# Side-chain swaps in a nanobody against a Nostocales plasmid stabilization protein

The target was a plasmid stabilization protein from Nostocales: MNLGIDSSNQQLNKNKVVFLDKARIALDALQNDEQAKVMHVINCLEEFPNSSLVKINQLKSIPNYFIARSGIYRIIFEFKPEQITIVDIVNRNRLEMLYSSLA

The starting nanobody, numbered sequentially along its chain: QVQLVESGGGVVQPGRSLRLSCAASGFTGAVLSMGWYRQAPGKQRELVASILLIVGLINYADSVKGRFTISRDNSKNTMYLQMNSLKPEDTAVYYCAKHALEEDGLADYWGQGTQVTVSS

Here is the predicted structure of the unmutated complex.
Amino acid sequence: MNLGIDSSNQQLNKNKVVFLDKARIALDALQNDEQAKVMHVINCLEEFPNSSLVKINQLKSIPNYFIARSGIYRIIFEFKPEQITIVDIVNRNRLEMLYSSLA
Amino acid sequence: QVQLVESGGGVVQPGRSLRLSCAASGFTGAVLSMGWYRQAPGKQRELVASILLIVGLINYADSVKGRFTISRDNSKNTMYLQMNSLKPEDTAVYYCAKHALEEDGLADYWGQGTQVTVSS
Repeated sequence: MNLGIDSSNQQLNKNKVVFLDKARIALDALQNDEQAKVMHVINCLEEFPNSSLVKINQLKSIPNYFIARSGIYRIIFEFKPEQITIVDIVNRNRLEMLYSSLA
Repeated sequence: QVQLVESGGGVVQPGRSLRLSCAASGFTGAVLSMGWYRQAPGKQRELVASILLIVGLINYADSVKGRFTISRDNSKNTMYLQMNSLKPEDTAVYYCAKHALEEDGLADYWGQGTQVTVSS
């Protein structure tokens, strides 16, 4: 008996990737070559956490949140079973400039 | 050198309030997130409240939602935990933590902890 599993989604065993508005705006603002590189990393997240071809760190103080790296960009995402939500895409240099003064 | 110093702990009766402070100094990397953890005797350390700084996302443990409020004052480089309607099960050592992006990856910094005891 089929346990209600949709053959198009759950049989692929991949994460659905959705974007919050802030992340979509950030992505659309990138130059074409940078946009393509960032999208390549995001596409790899469809297989997270089973196969990681990119460096990903977990944020310990925020459950289910992670940072993936694409060159100078950091992709902040939430992972739930079978769903990746892209929260933001930020330039690492801007992060370091904004937050280094908190020391 | 990096320092995190908690203060504000103490012994209070159930239903009372306490405000914890976490003063920070010596950070040179980008702080990505910060928060409060607690550890009761014989239990594992658990996350209580946190802020993901880049987007301002705040998270609370279910057991403290509606009673605890995390906040910060950037001008004083200080994080706070306002704890209202305290219960005996809130008794624990409370630790502040900051999680930073450094050249070699993520680094975690912890304070020494402050004791909170809620008893009649």

All structures and binding effects described here were computed, and none was measured.

## His99Leu

His99Leu, in CDR3, was predicted to bind more weakly than the starting nanobody, which remained the working design. The histidine had rested against target Ser61. The mutant could not be placed reliably on the target, so its contacts offered no explanation.

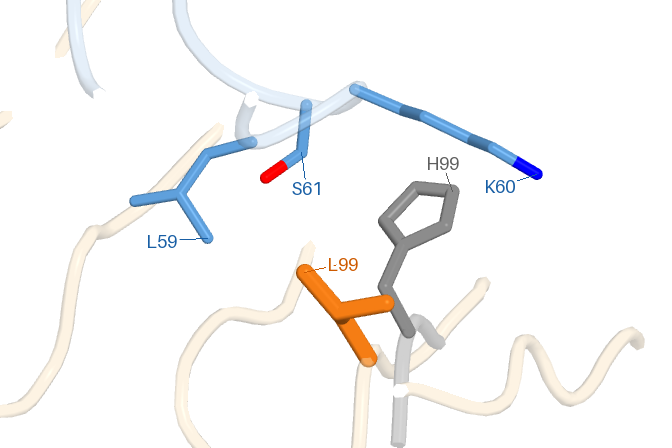
His99Leu, with the old side chain in gray, the new one in orange, and target Leu59, Lys60 and Ser61 in blue. These views use one predicted model apiece and draw its polar contacts as dashes; the text follows the consensus of the predictions, so the two can differ.

## Leu32Phe

Predicted affinity decreased with Leu32Phe in CDR1, and the swap was dropped. Leucine had only grazed target Ile67 and Leu95. The larger ring may not have fitted there, but the modelled complex was too uncertain to tell.

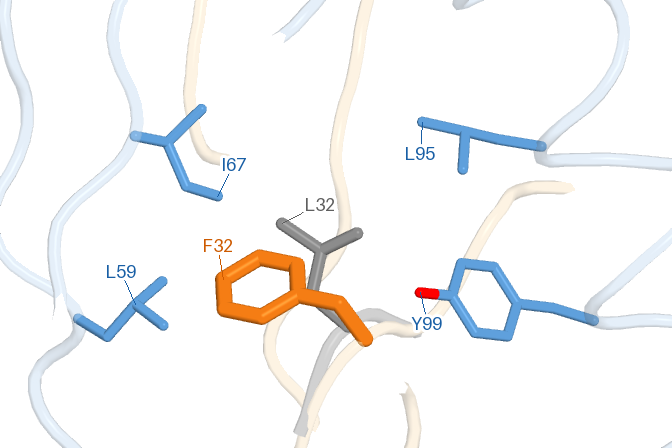
Leu32Phe with target Leu59, Ile67, Leu95 and Tyr99.

## His99Glu

His99Glu was predicted to boost binding and entered the working design. Where histidine had simply touched target Ser61, glutamate lay against target Leu59 and Lys60 and hydrogen-bonded to the Lys60 and Ser61 backbone and the Ser61 side chain.

A carboxylate can accept hydrogen bonds from backbone amides and a hydroxyl together, which probably suited this loop better than histidine or nonpolar leucine. The gain came although binder Leu47 lost contact with target Pro63, and binder Ile54 with target Val90.

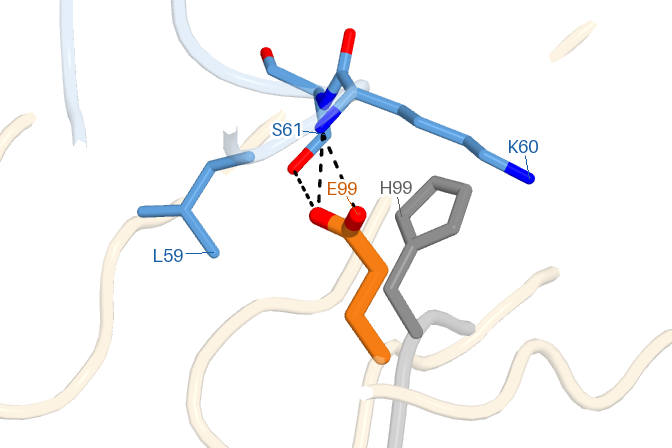
His99Glu beside target Leu59, Lys60 and Ser61.

## Leu106Tyr

The CDR3 swap Leu106Tyr left predicted affinity about unchanged and was not kept. Tyrosine met target Asn57 and Leu59 just as leucine had, so the ring found room but no new partner. Elsewhere, binder Leu53 no longer rested on target Tyr99, nor binder Asp108 on target Lys60.

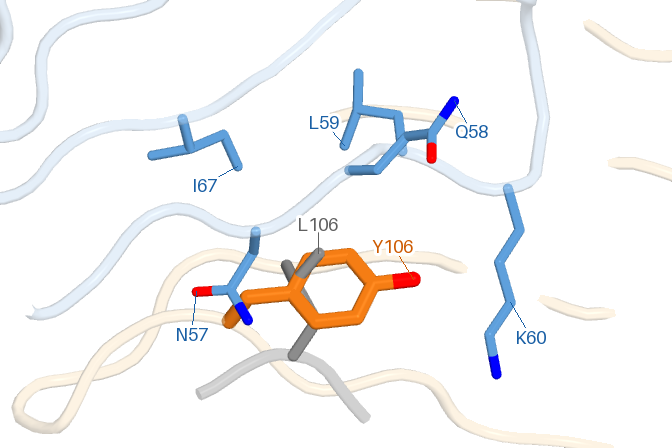
Leu106Tyr with target Asn57, Gln58, Leu59, Lys60 and Ile67.

## Ser50Ile

The CDR2 mutant Ser50Ile was expected to be a weaker binder, so serine stayed. Isoleucine still touched target Ser61 but, lacking a hydroxyl, gave up serine's hydrogen bond to that residue's backbone, a likely cause of the decline. Binder Leu47 and Leu57 also parted from target Ser61 and Tyr65, respectively. New contacts from binder Val55 to target Tyr65 and binder Leu101 to target Leu95 did not compensate.

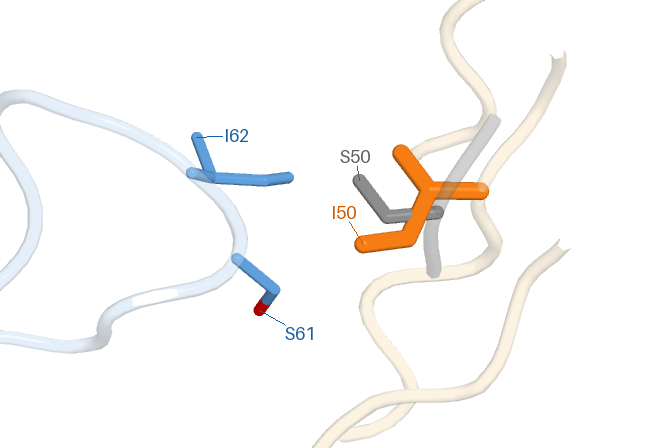
Ser50Ile next to target Ser61 and Ile62.

## Leu52Ile

With Leu52Ile in CDR2, the nanobody was predicted to bind more tightly, and the swap joined Glu99 in the working design. Leucine had contacted target Leu59, Ile62 and Tyr65, whereas isoleucine sat against Ser61 and Ile62. Binder Asn59 gained a hydrogen bond to the target Ser61 backbone and binder Val55 reached target Tyr65, while binder Leu101 left target Arg92. Branching nearer the backbone may have let CDR2 settle more snugly without adding volume.

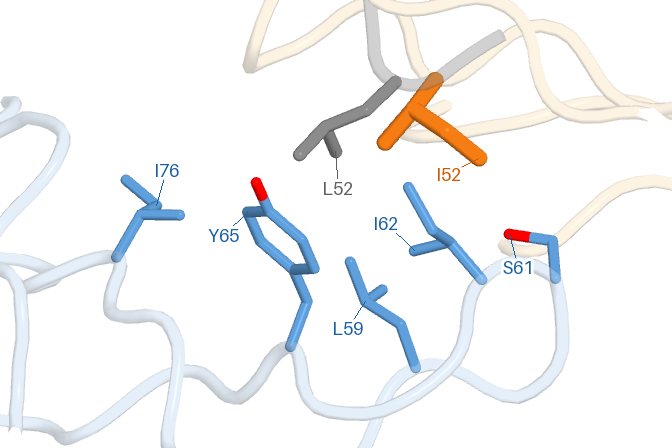
Leu52Ile among target Leu59, Ser61, Ile62, Tyr65 and Ile76.

## Leu53Val

Leu53Val, also in CDR2, was predicted to diminish binding and was set aside. The shorter side chain traded target Tyr99 for target Leu102, while binder Leu32 picked up target Leu59 and binder Met34 met target Ala103. Leucine's reach to the tyrosine was perhaps worth more than these replacements.

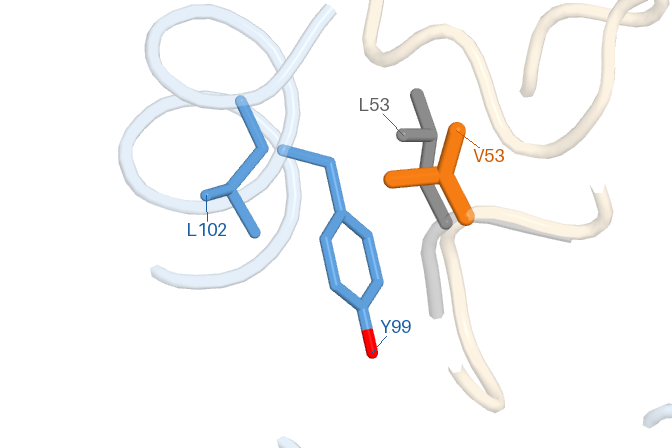
Leu53Val with target Tyr99 and Leu102.

## Val55Tyr

Predicted affinity decreased sharply with Val55Tyr, and valine was retained. This CDR2 residue had nestled against target Tyr65 and Val87. No dependable binding arrangement emerged for the mutant, so crowding by the large ring was only a plausible guess.

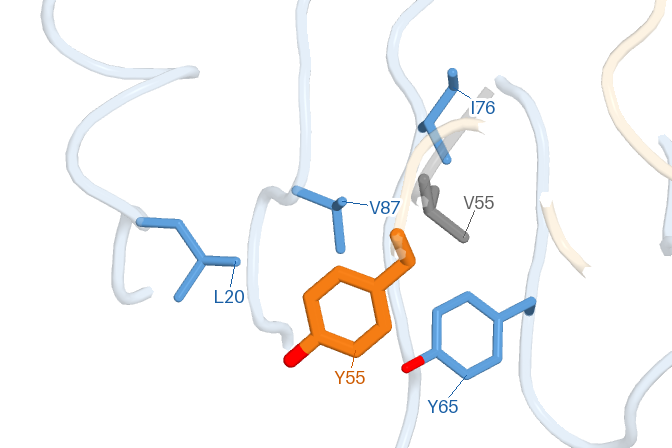
Val55Tyr among target Leu20, Tyr65, Ile76 and Val87.

## Gly29Trp

The CDR1 mutant Gly29Trp was predicted to bind worse and was discarded. Glycine had skimmed target Ser100, and tryptophan, for all its size, only brushed target Arg92. Binder Ile54 gained a backbone hydrogen bond to target Lys22, but binder Ala30, Leu53 and Leu57 lost their respective contacts with target Glu96, Tyr99 and Ile62. The bulk seemed to disturb neighbours while adding little itself.

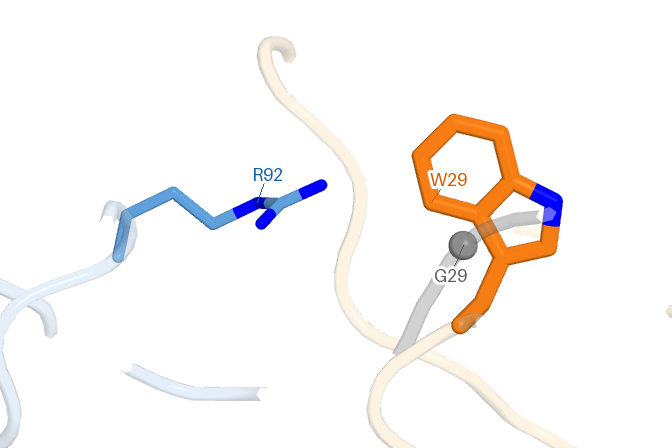
Gly29Trp near target Arg92.

## Ala30Val

Ala30Val was expected to give a weaker binder, so CDR1 kept its alanine. Both side chains lay against target Leu95 and Glu96. Binder Leu101 regained target Arg92, but binder Leu53 lost target Tyr99, suggesting that the extra bulk shifted the nanobody against this helix.

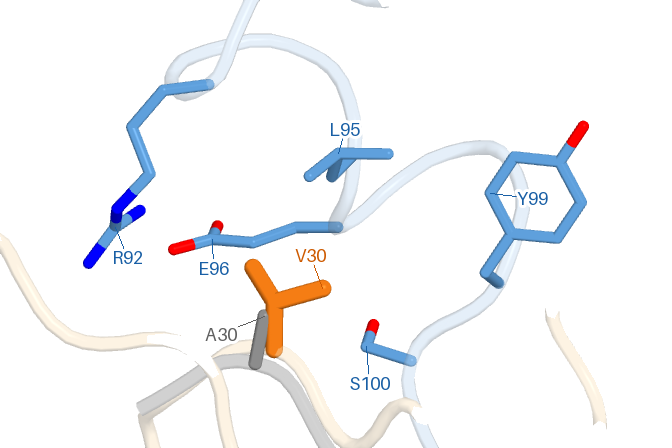
Ala30Val with target Arg92, Leu95, Glu96, Tyr99 and Ser100.

## Glu99His

Restoring the original residue with Glu99His was predicted to diminish binding greatly, and glutamate stayed. Histidine made only glancing contact with target Lys60 and Ser61, without glutamate's hydrogen bonds. Binder Asn59 also lost its bond to the target Ser61 backbone, and binder Leu106 its contact with target Leu59. This reversal supported the idea that the carboxylate anchored the surrounding interface.

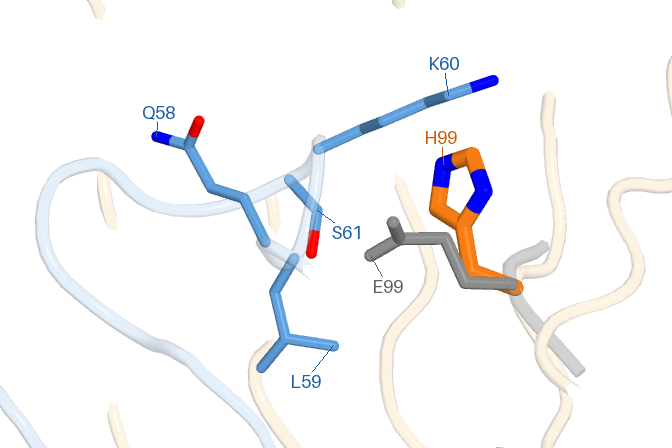
Glu99His beside target Gln58, Leu59, Lys60 and Ser61.

## Ile52Tyr

The Ile52Tyr mutant was predicted to bind far more weakly and went no further. Isoleucine had fitted against target Ser61 and Ile62, while the mutant's position on the target was unresolved. Since leucine and isoleucine had both been accommodated, the space may have been too small for an aromatic ring.

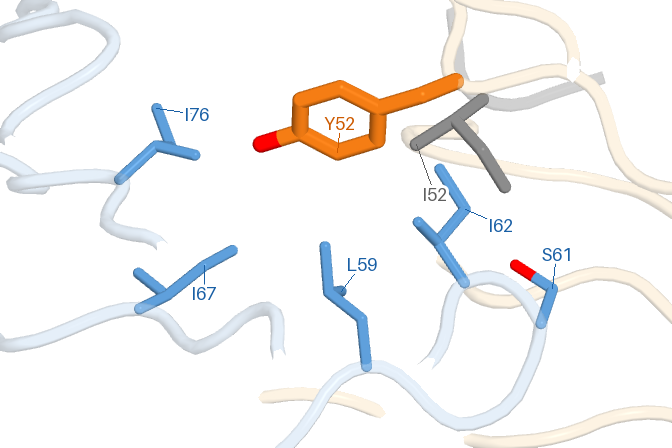
Ile52Tyr among target Leu59, Ser61, Ile62, Ile67 and Ile76.

## Leu57Arg

Leu57Arg in CDR2 decreased predicted affinity and was not adopted. Leucine had leaned on target Ile62 and Tyr65, and arginine replaced those contacts with a hydrogen bond to Tyr65. That bond probably could not repay the lost hydrophobic contact, since arginine already bonds well to water.

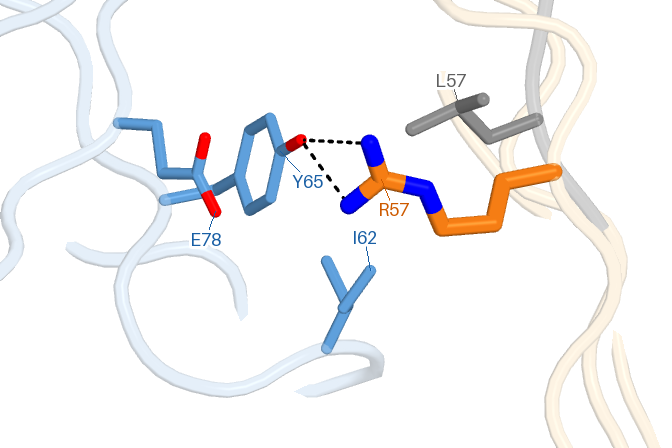
Leu57Arg with target Ile62, Tyr65 and Glu78.

## Leu106Ile

Predicted affinity increased with Leu106Ile, which was carried forward alongside Ile52 and Glu99. Isoleucine kept leucine's contact with target Asn57 and gave up target Leu59. Elsewhere in CDR3, Leu101 met target Arg92 and Glu103 formed a backbone hydrogen bond to target Arg69. As tyrosine had made little difference here, the benefit plausibly came from isoleucine's branching reshaping the loop.

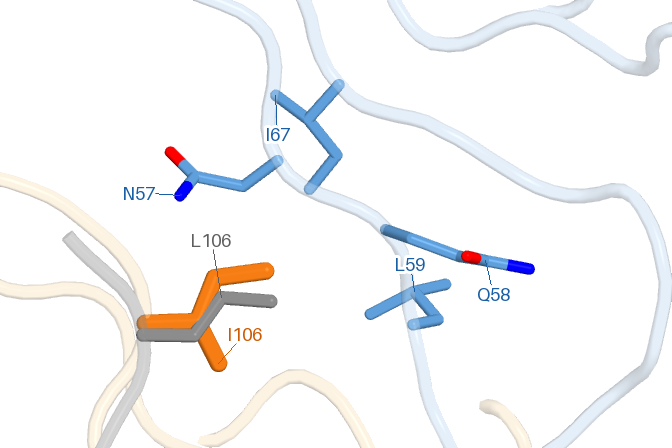
Leu106Ile beside target Asn57, Gln58, Leu59 and Ile67.

## Ala107Gly

The Ala107Gly mutant was expected to be a stronger binder and became the working design. Neither residue at this CDR3 position touched the target consistently, so contacts did not explain the gain. Glycine permits backbone angles that alanine disfavors and may have eased strain in the loop.

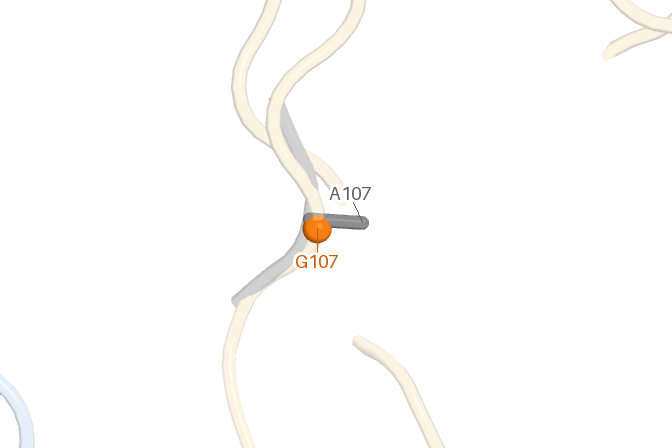
Ala107Gly, with no target residue near enough to be drawn.

## Val55Ile

Val55Ile was predicted to bind about as well as the working design, which kept valine. Isoleucine held target Tyr65 but not Val87, and binder Leu57 drew away from target Ile62 and Tyr65. The contacts did not reveal why these losses cost so little, though the position evidently tolerated a small enlargement better than a ring.

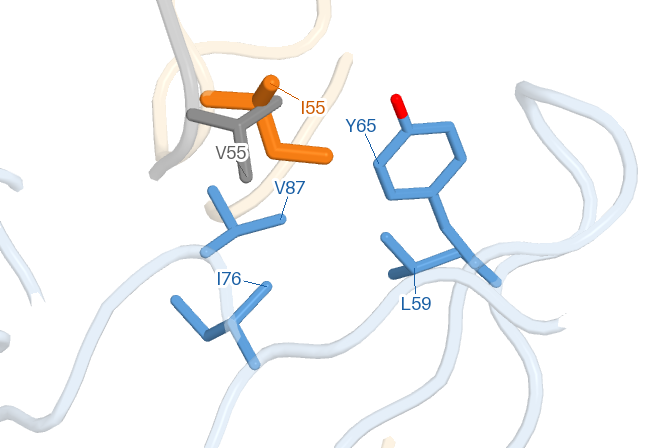
Val55Ile among target Leu59, Tyr65, Ile76 and Val87.

## Gly105Leu

With Gly105Leu in CDR3, the nanobody was predicted to bind much worse, and glycine remained. Glycine had lightly touched target Asn57, and leucine only skimmed that residue and target Lys55. The backbone hydrogen bond of binder Glu103 moved from target Arg69 to Arg74, while binder Asp104 gained contact with target Lys55 and a backbone hydrogen bond to target Asn57. Despite the added contacts, losing glycine may have forced a less favorable loop shape.

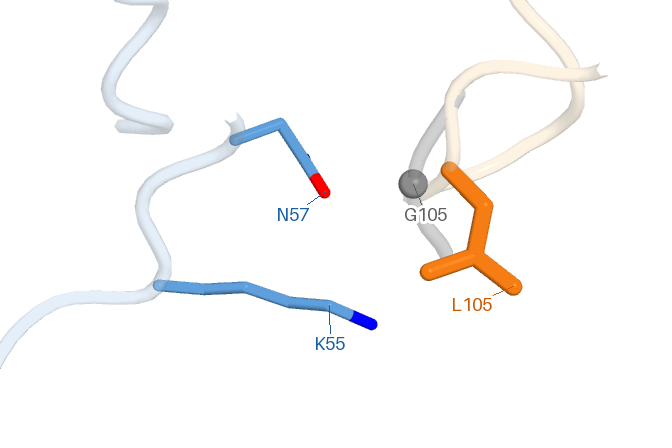
Gly105Leu near target Lys55 and Asn57.

## The design with Leu52Ile, His99Glu, Leu106Ile and Ala107Gly

The best design overall combined these four swaps and was predicted to bind far more tightly than the starting nanobody, with a confidently modelled interface.

Its sequence: QVQLVESGGGVVQPGRSLRLSCAASGFTGAVLSMGWYRQAPGKQRELVASIILIVGLINYADSVKGRFTISRDNSKNTMYLQMNSLKPEDTAVYYCAKEALEEDGIGDYWGQGTQVTVSS

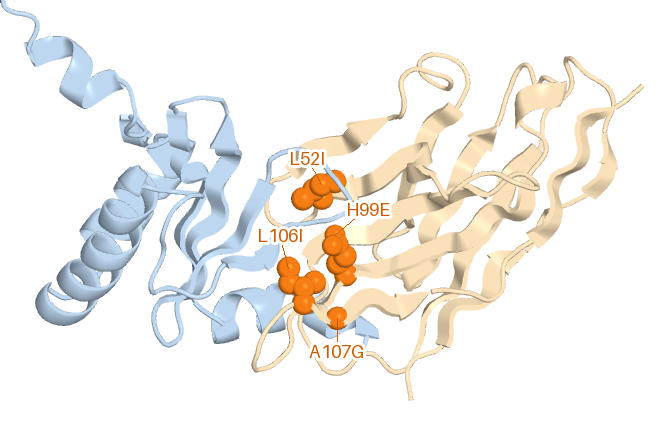
The final complex, with the target in pale blue, the binder in pale orange and the side chains that differ from the start as orange spheres.

## What the predictions favored

The interface centred on the target loop from Leu59 to Ile62. The predictions favored hydrogen-bonding partners for it, especially glutamate at binder position 99 and serine at 50. Binder Ser33 and Asn59 also bonded to target Ser61, and binder Asp104 and Asp108 formed salt bridges with target Lys55 and Lys60, respectively, though no swap tested these residues.

Against target Ile62, Tyr65, Ile67, Ile76 and Val87, the favored surface was aliphatic and moderate in size: binder Ile52, valine or isoleucine at 55, Leu57 and the untested Ile54. Nearby, the predictions preferred keeping binder Leu32 and Leu53 and the small Gly29 and Ala30. In CDR3, they favored isoleucine at 106 between glycines at 105 and 107, probably for loop shape.

The binder changes to avoid, by these predictions, were aromatic bulk at 29, 32, 52 or 55, arginine at 57, leucine at 105, and any loss of the hydrogen bonds made from positions 50 and 99.